# Editing a minibinder against alkylmercury lyase

The target is alkylmercury lyase from Actinomycetes.

Target sequence: MTATDQALTYLLSPARSGIDPELFVPLLRLLAEGEPVTVAELATASGRSEDTVRQGLAAVPDTEYDDEGRIIGLALTMRPTPHRFTLAGEQLYTWCALDTLFFPALIGKAATIESTSPGSGTLIRVMTGADGTVTSVQPATAVVSIISHPGTGPVRSSFCNQVHYFASREDAQPWLDSHPDGEVLDIEAAHRAGAAMASALLAAAATRAPAAQDSCC

Starting binder: GDDDDDDDEEEMAEELIEAADEELEKMQANGGPPDPMQFFYQGLVIFIIVERRVEKRKEEREEKKKKK

The predicted pose of the binder on its target:
């Protein structure tokens, strides 16, 4: 294990108040099936009690529910955003552009991404394999914005809503001019970051024994 | 492995840990429990920024080698 791998494990550990991967990954996989998710379904899939699930979801104020109290969105969402995210024929959306490069490997499904630049109105199309490998980027010059110092408060207003696809750095320039903390990444850099974080999350979930761990040791 | 690659990996890891600790201190100073998704996205941003910095130093070393 490299020193970088150890640092990623540290960054993502639950001791740093990160999201529980054994809750988040099953939720993404259930949402990817295109149906609202009940608390009971998530509890079963995650091996958590319903109370633990409710507490975990309540800790994210932006979590989206339908009128029946079923989960319809947490980063991956059934409510329209600029980021269309199609998985195995199910048309979903993400809260931000980075999610689209991050989630395919966590879910294990090939994705088609279609996102509209807030600058030019250009449609950006990205395709991934089930392992998250990026197989197509149109236009090839596409970039993703980030805010280097995210604010406090609910995550959509403090971060996600500023993370866009643009057709090019030139397309992003007006946005960059108005956001001093803003930066842009090429798709390869954005994908490397997403893949590294996805790999660390999956590795963390795999090293935890199933809910049926023996009481010894 | 190449010794230069090992040094870059350690530099990356040290910077990631320092930056993560700084962000945790800021969150604790704000006095509320962190939003787990906000905390997660902040980790992603830290990774991106640190990787870019390390990559730029690597490119500068390669440019100096070409000028020899």
């Amino acid at each position: 294990m490299t020193a970088t791998d150890q640092a990623l494990t540290y960054l993502l550990s639950p001791a740093r108040s990160g999201i529980d991967p054994e809750l988040f990954v099953p939720l993404l996989r259930l949402l990817a099936e295109g149906e609202p998710v009940t608390v009971a379904e998530l509890a079963t899939a995650s091996g958590r009690s319903e109370d633990t699930v409710r507490q975990g979801l309540a800790a994210v104020p932006d979590t989206e529910y339908d009128d029946e109290g079923r989960i319809i969105g947490l980063a991956l969402t059934m409510r329209p955003t600029p980021h269309r995210f199609t998985l195995a024929g199910e048309q979903l959306y993400t809260w931000c552009a980075l999610d689209t490069l991050f989630f395919p490997a966590l879910i294990g499904k090939a994705a088609t991404i279609e996102s509209t630049s807030p600058g030019s109105g250009t449609l950006i199309r990205v395709m991934t394999g089930a392992d998250g490998t990026v197989t197509s980027v149109q236009p090839a010059t596409a970039v993703v914005s980030i805010i280097s110092h995210p604010g406090t408060g609910p995550v959509r207003s403090s971060f996600c809503n500023q993370v866009h696809y643009f057709a090019s750095r030139e397309d992003a320039q007006p946005w960059l001019d108005s956001h001093p903390d803003g930066e842009v990444l090429d798709i390869e850099a954005a994908h490397r970051a997403g893949a590294a974080m996805a790999s660390a999350l999956l590795a963390a979930a795999a090293t935890r024994a199933p809910a049926a761990q023996d009481s010894c040791c | 492995g190449d010794d230069d690659d090992d040094d870059d990996e350690e530099e990356m890891a040290e910077e990631l840990i320092e930056a993560a600790d700084e962000e945790l201190e800021k969150m604790q100073a704000n006095g509320g429990p962190p939003d787990p998704m906000q905390f997660f996205y902040q980790g992603l941003v830290i990774f991106i920024i640190v990787e870019r910095r390390v990559e730029k130093r690597k490119e500068e070393r390669e440019e100096k080698k070409k000028k020899k």

All structures and changes in binding described here are computed predictions, unconfirmed by measurement.

## 1. E9R, P36E, R52K

With these binder edits, predicted binding is much weaker than for the parent (the best design so far, here the starting binder). The mutant has no reliable placement. In the parent, E9 hydrogen-bonds to target T4, P36 rests against target G18, I19, A59 and V60, and R52 forms a salt bridge with target E183. A charge may suit P36's largely nonpolar surroundings poorly.

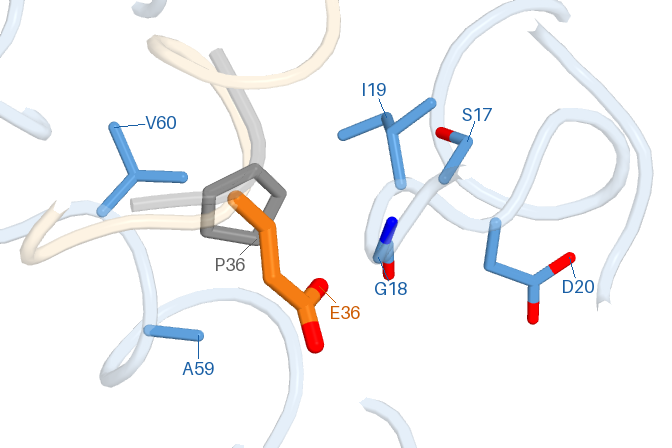
P36E near target I19, A59 and V60, with the old side chain gray, the new one orange and target residues blue. Only one of the repeated predictions is pictured each time, with dashes for its possible hydrogen bonds; the description keeps to bonds found in a majority of the models.

## 2. M12S, A13R

The predicted effect is negative. In the binder's first helix, serine loses methionine's contact with target T4, while arginine touches target A3 as alanine did. Binder I17 also leaves target A7, suggesting looser packing along this helix.

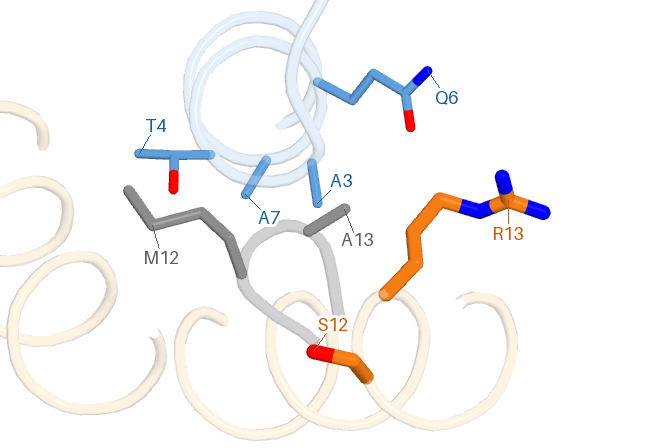
A13R and M12S beside target A3, T4, Q6 and A7.

## 3. I17V, F40L

This mutant is more likely to bind, by the model, and becomes the parent. Valine keeps isoleucine's contacts with target A7 and Y10. In the second helix, F40 reached target L12, I19, F102, M197 and L201; leucine touches just target F24 and F102. It may fit this hydrophobic pocket more comfortably, though the contacts alone do not explain the gain.

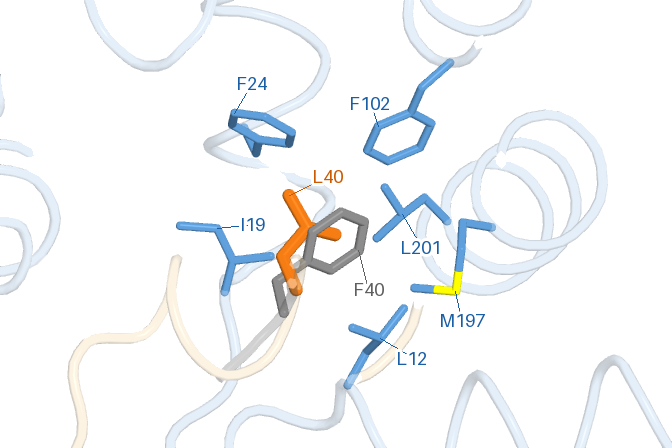
F40L among target I19, F24, F102 and M197.

## 4. D21E, D35P, G43L

The combination is computed to be strongly unfavorable, leaving no dependable bound structure. The parent's D21 bonds with target Y10 and R16, loop residue D35 touches target V155, and G43 grazes target L11 and M197. Leucine could crowd that space, or proline distort the loop.

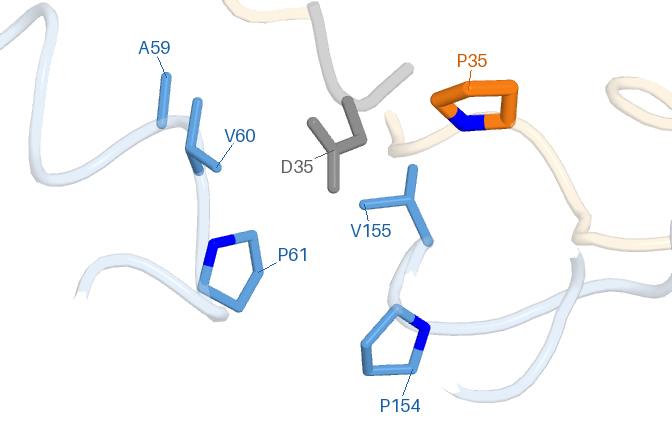
D35P near target V60, P61 and V155, with the mutant laid onto the parent's pose.

## 5. L24Y, P34S, M37R

Predicted binding is far weaker, and the mutant's position is uncertain. In the parent, L24 brushes target R16, P34 touches target S17, and M37 nestles among target F24, V60, L74 and V155. Burying arginine in that hydrophobic group is a plausible cost.

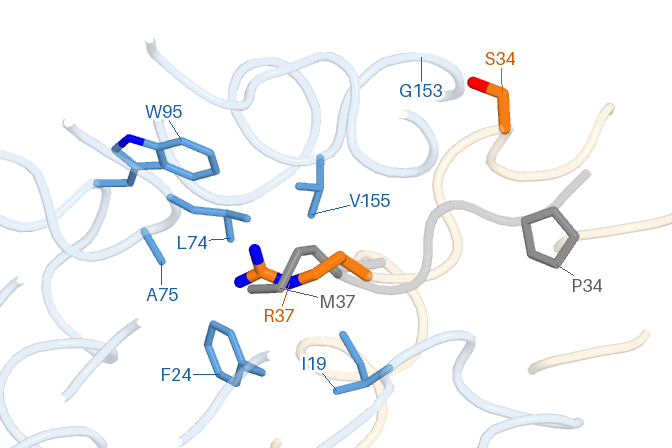
M37R and P34S with target F24, L74, W95 and V155.

## 6. L40W, E51Q

By the model, this mutant is less likely to bind. Tryptophan reaches farther than leucine, adding target L12, P21, L201 and a backbone hydrogen bond to target I19. Glutamine trades the salt bridge to target R192 for a hydrogen bond. Binder F39 and Q42 lose contacts, so the bulky ring may displace its neighbors.

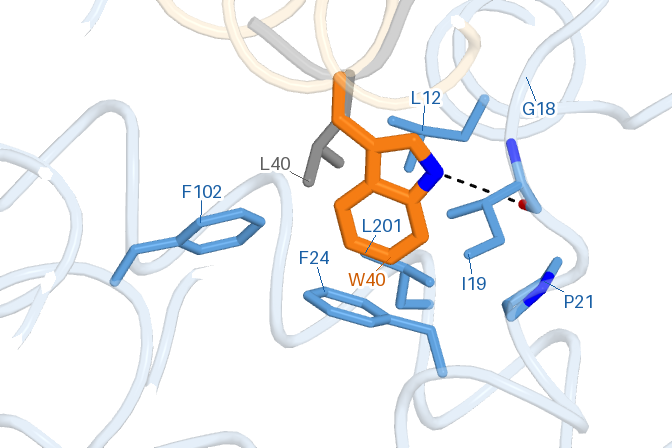
L40W among target I19, P21, F24 and F102.

## 7. I46Y, I48L

The pair is computed to be unfavorable. Tyrosine gives up isoleucine's faint contact with target L11, while L48 keeps target I146, L185 and A193. Binder F39 slips off target G18, but these small changes offer no clear explanation.

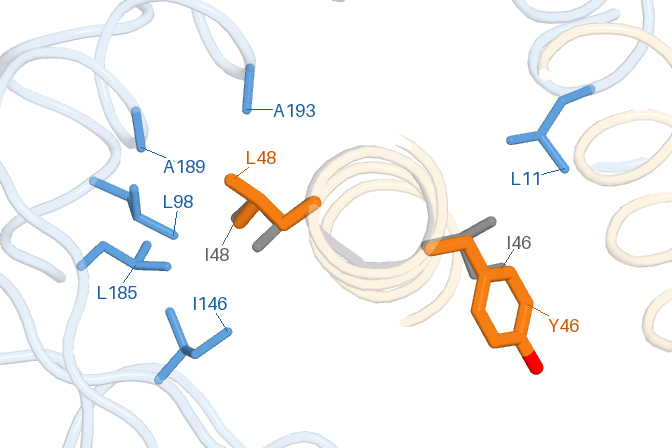
I48L and I46Y with target L11, I146, L185 and A193.

## 8. M12E, A13S, L40F

The predicted effect is strongly negative. Glutamate loses methionine's light touch on target T4, serine stays against target A3, and binder E9 loses its hydrogen bond to target T4. Phenylalanine adds target I19, M197 and L201, yet binder L44 leaves target F102, perhaps crowded out by the ring.

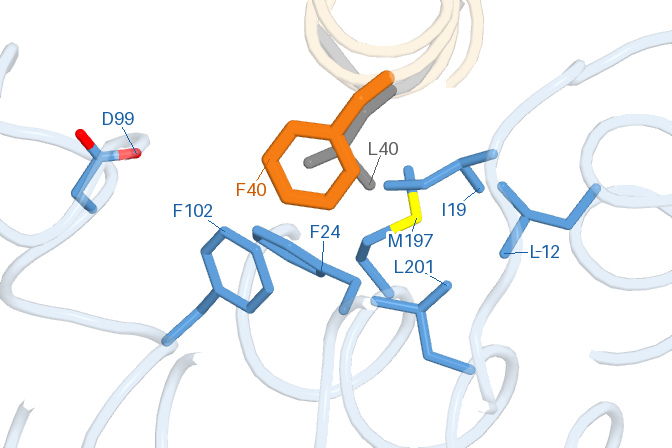
L40F among target I19, F24, F102 and M197.

## 9. L24A, P36V, I48T

This mutant is much less likely to bind, by the model, and has no convincing placement. The edits shrink a residue near target R16, replace the proline lying against target I19 and V60, and put a hydroxyl among target I146, L185 and A193. Either of the last two could disturb nonpolar packing.

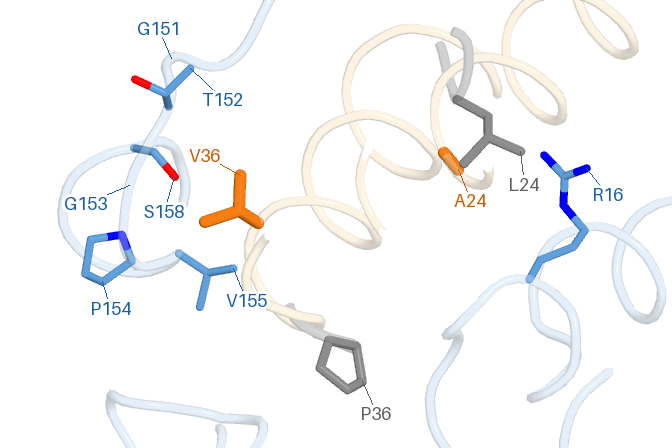
P36V and L24A, with the mutant laid onto the parent's pose and target R16, P154 and V155 drawn.

## 10. N30K, M37G, L44F

Predicted binding drops sharply. Loop position 30 remains peripheral, near target T152. F44 keeps leucine's contacts with target F102, A193 and M197 and adds target L98 and G194. Glycine, however, abandons target F24 and L74 and only grazes target V60 and V155. Emptying methionine's pocket seems the likeliest cost.

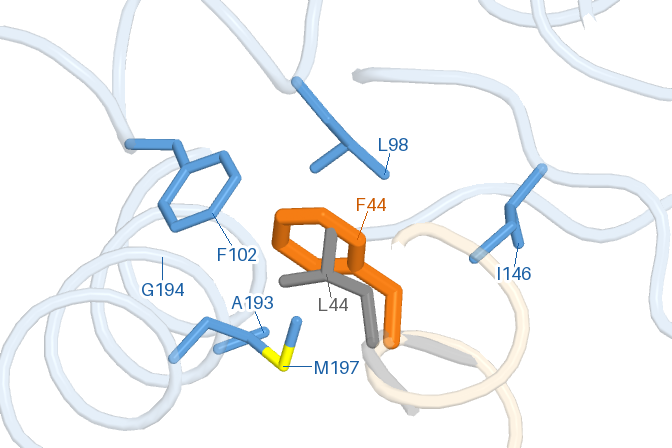
L44F among target L98, F102, A193 and M197.

## 11. K26Y, Y41K, E51W

These edits are computed to be highly unfavorable, and no trustworthy complex emerges. The parent's K26 only skims target H149, and its E51 pairs with target R192. Y41 lies against target C96, V155, F159 and C160 while hydrogen-bonding to target D99. Lysine could complement that aspartate but probably cannot replace the ring's packing.

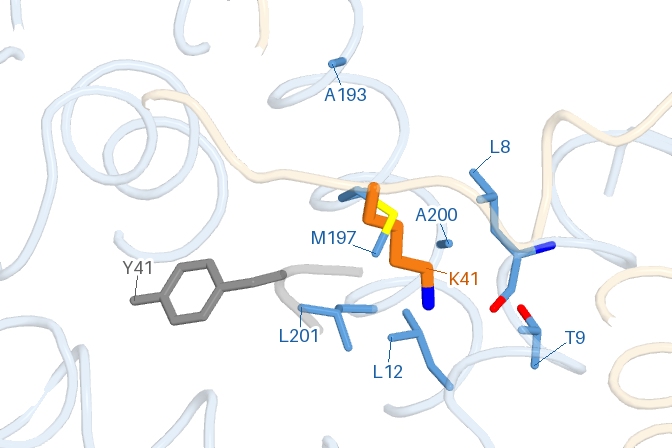
Y41K, with the mutant laid onto the parent's pose and target L8, L12, M197 and L201 drawn.

## 12. N30E, L44M, E51K

Predicted binding is essentially unchanged, and the parent stays. Position 30 still skims target T152, and methionine matches leucine's contacts with target F102, A193 and M197. Lysine loses the salt bridge to target R192, while binder F47 gains contact there. That bridge therefore appears dispensable.

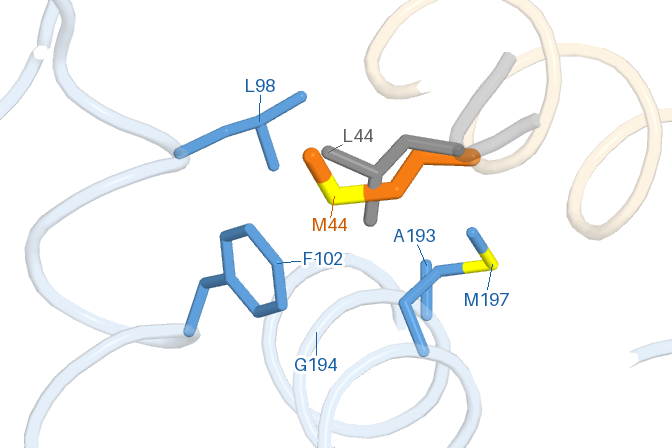
L44M among target F102, A193 and M197.

## 13. D21Q, L40F, I46K

The predicted effect is negative. Glutamine loses aspartate's hydrogen bond to target Y10 and salt bridge to target R16, and lysine drops a faint contact with target L11. F40 exchanges target F24 for target L12, I19 and M197. As in mutant 8, binder L44 leaves target F102, again suggesting crowding.

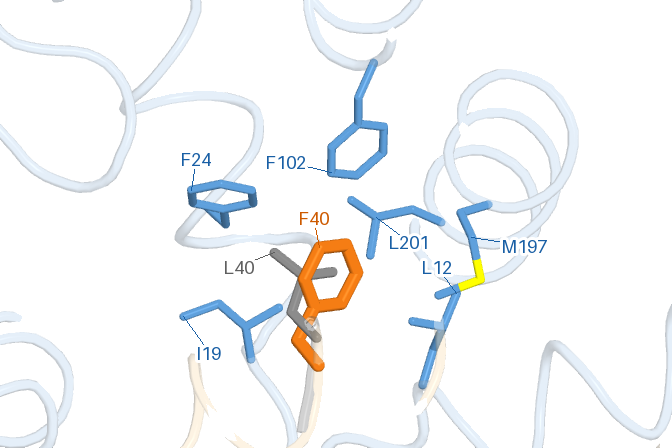
L40F among target L12, I19, F102 and M197.

## 14. A20V, D35S, L44F

Predicted binding is stronger, and all three edits enter the parent. V20 adds target Y10 to alanine's contact with target L11. Serine gives up aspartate's contact with target V155, and F44 extends leucine's packing to target L98. Fuller hydrophobic packing may explain the gain. L44F also appeared in mutant 10, so that loss probably came from its companion edits.

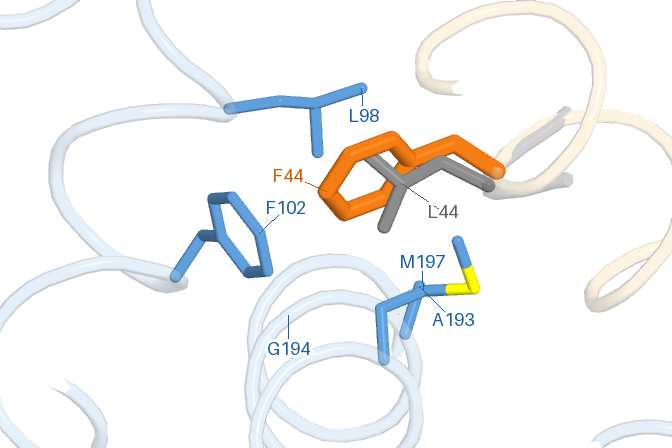
L44F with target L98, F102, A193 and M197.

## 15. A13G, M27Q, F39N

The model makes this mutant far less likely to bind. Glycine weakens contact with target A3 and Q6, and position 27 remains marginal beside target S148. Asparagine hydrogen-bonds to the backbone of target R16 and S17 but loses phenylalanine's packing on target L11 and R16. Those bonds may not repay the lost surface, and glycine may destabilize the helix.

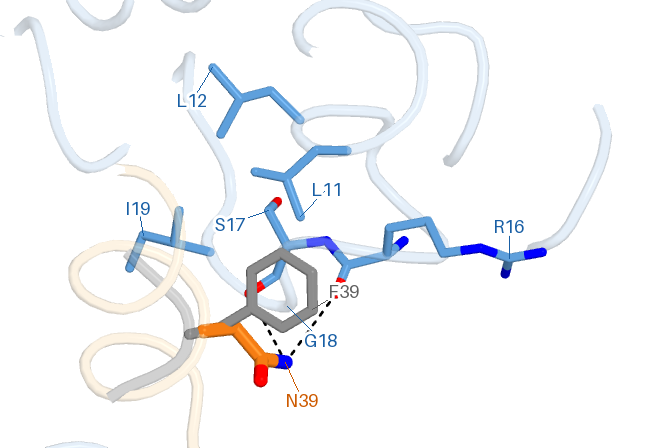
F39N beside target L11, R16 and S17.

## 16. V17I, F47L, E51L

The set is computed to be favorable and is carried forward. Restored I17 touches target Y10, as valine did. L47 keeps target L8, A193 and A196, releases target T4 and R192, and gains target M197. L51 replaces the salt bridge with packing on target R192 and A193. The leucines, a helical turn apart, may form a better-fitting nonpolar surface.

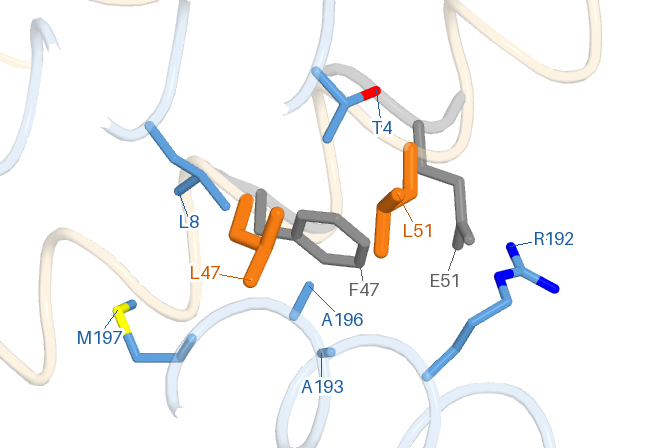
F47L and E51L against target L8, R192, A193 and M197.

## 17. I17V, E23A, L24E

Predicted binding is weaker. Position 17 shifts from target Y10 to target L11, and position 23 makes no lasting contact either way. E24 gains a salt bridge to target R16 but loses leucine's packing on target L11 and R16, possibly a poor exchange.

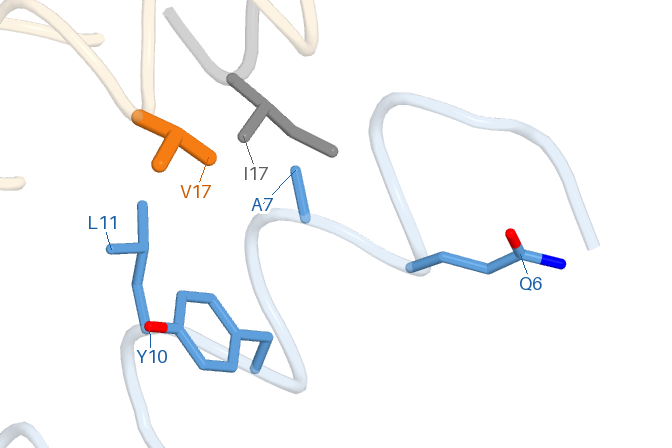
I17V beside target A7, Y10 and L11.

## What this target wants from a binder

The best design is mutant 16, predicted to bind much more strongly than the start, with a confidently modelled interface. It carries A20V, D35S, F40L, L44F, F47L and E51L. Because edits came in groups, none earns individual credit.

Final binder: GDDDDDDDEEEMAEELIEAVDEELEKMQANGGPPSPMQFLYQGFVILIIVLRRVEKRKEEREEKKKKK

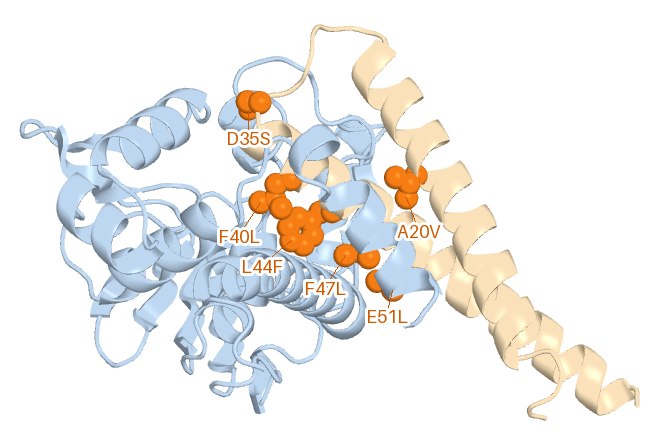
The final complex, with the target pale blue, the binder pale orange and side chains that differ from the start as orange spheres.

The predictions favor a largely hydrophobic second helix on the binder. P36 sits against target I19 and A59, M37 fills the pocket at target F24 and L74, and F39 covers target L11 and R16. Y41 supplies both a ring and a hydrogen bond to target D99. Around target F102 and M197, the favored pairing is leucine at 40 with phenylalanine at 44. Aliphatic side chains at 47, 48 and 51 cover target L8, L185 and A193, and R52 pairs with target E183.

On the first helix, the predictions favor nonpolar residues at 12, 13, 17, 20 and 24 along the target's N-terminal stretch, with D21 hydrogen-bonding to target Y10.

They argue against charges at binder positions 36, 37 and 41, glycine at 37, aromatic bulk at 40, and giving up packing for polar bonds at 24 or 39. Extra contacts alone do not ensure stronger predicted binding.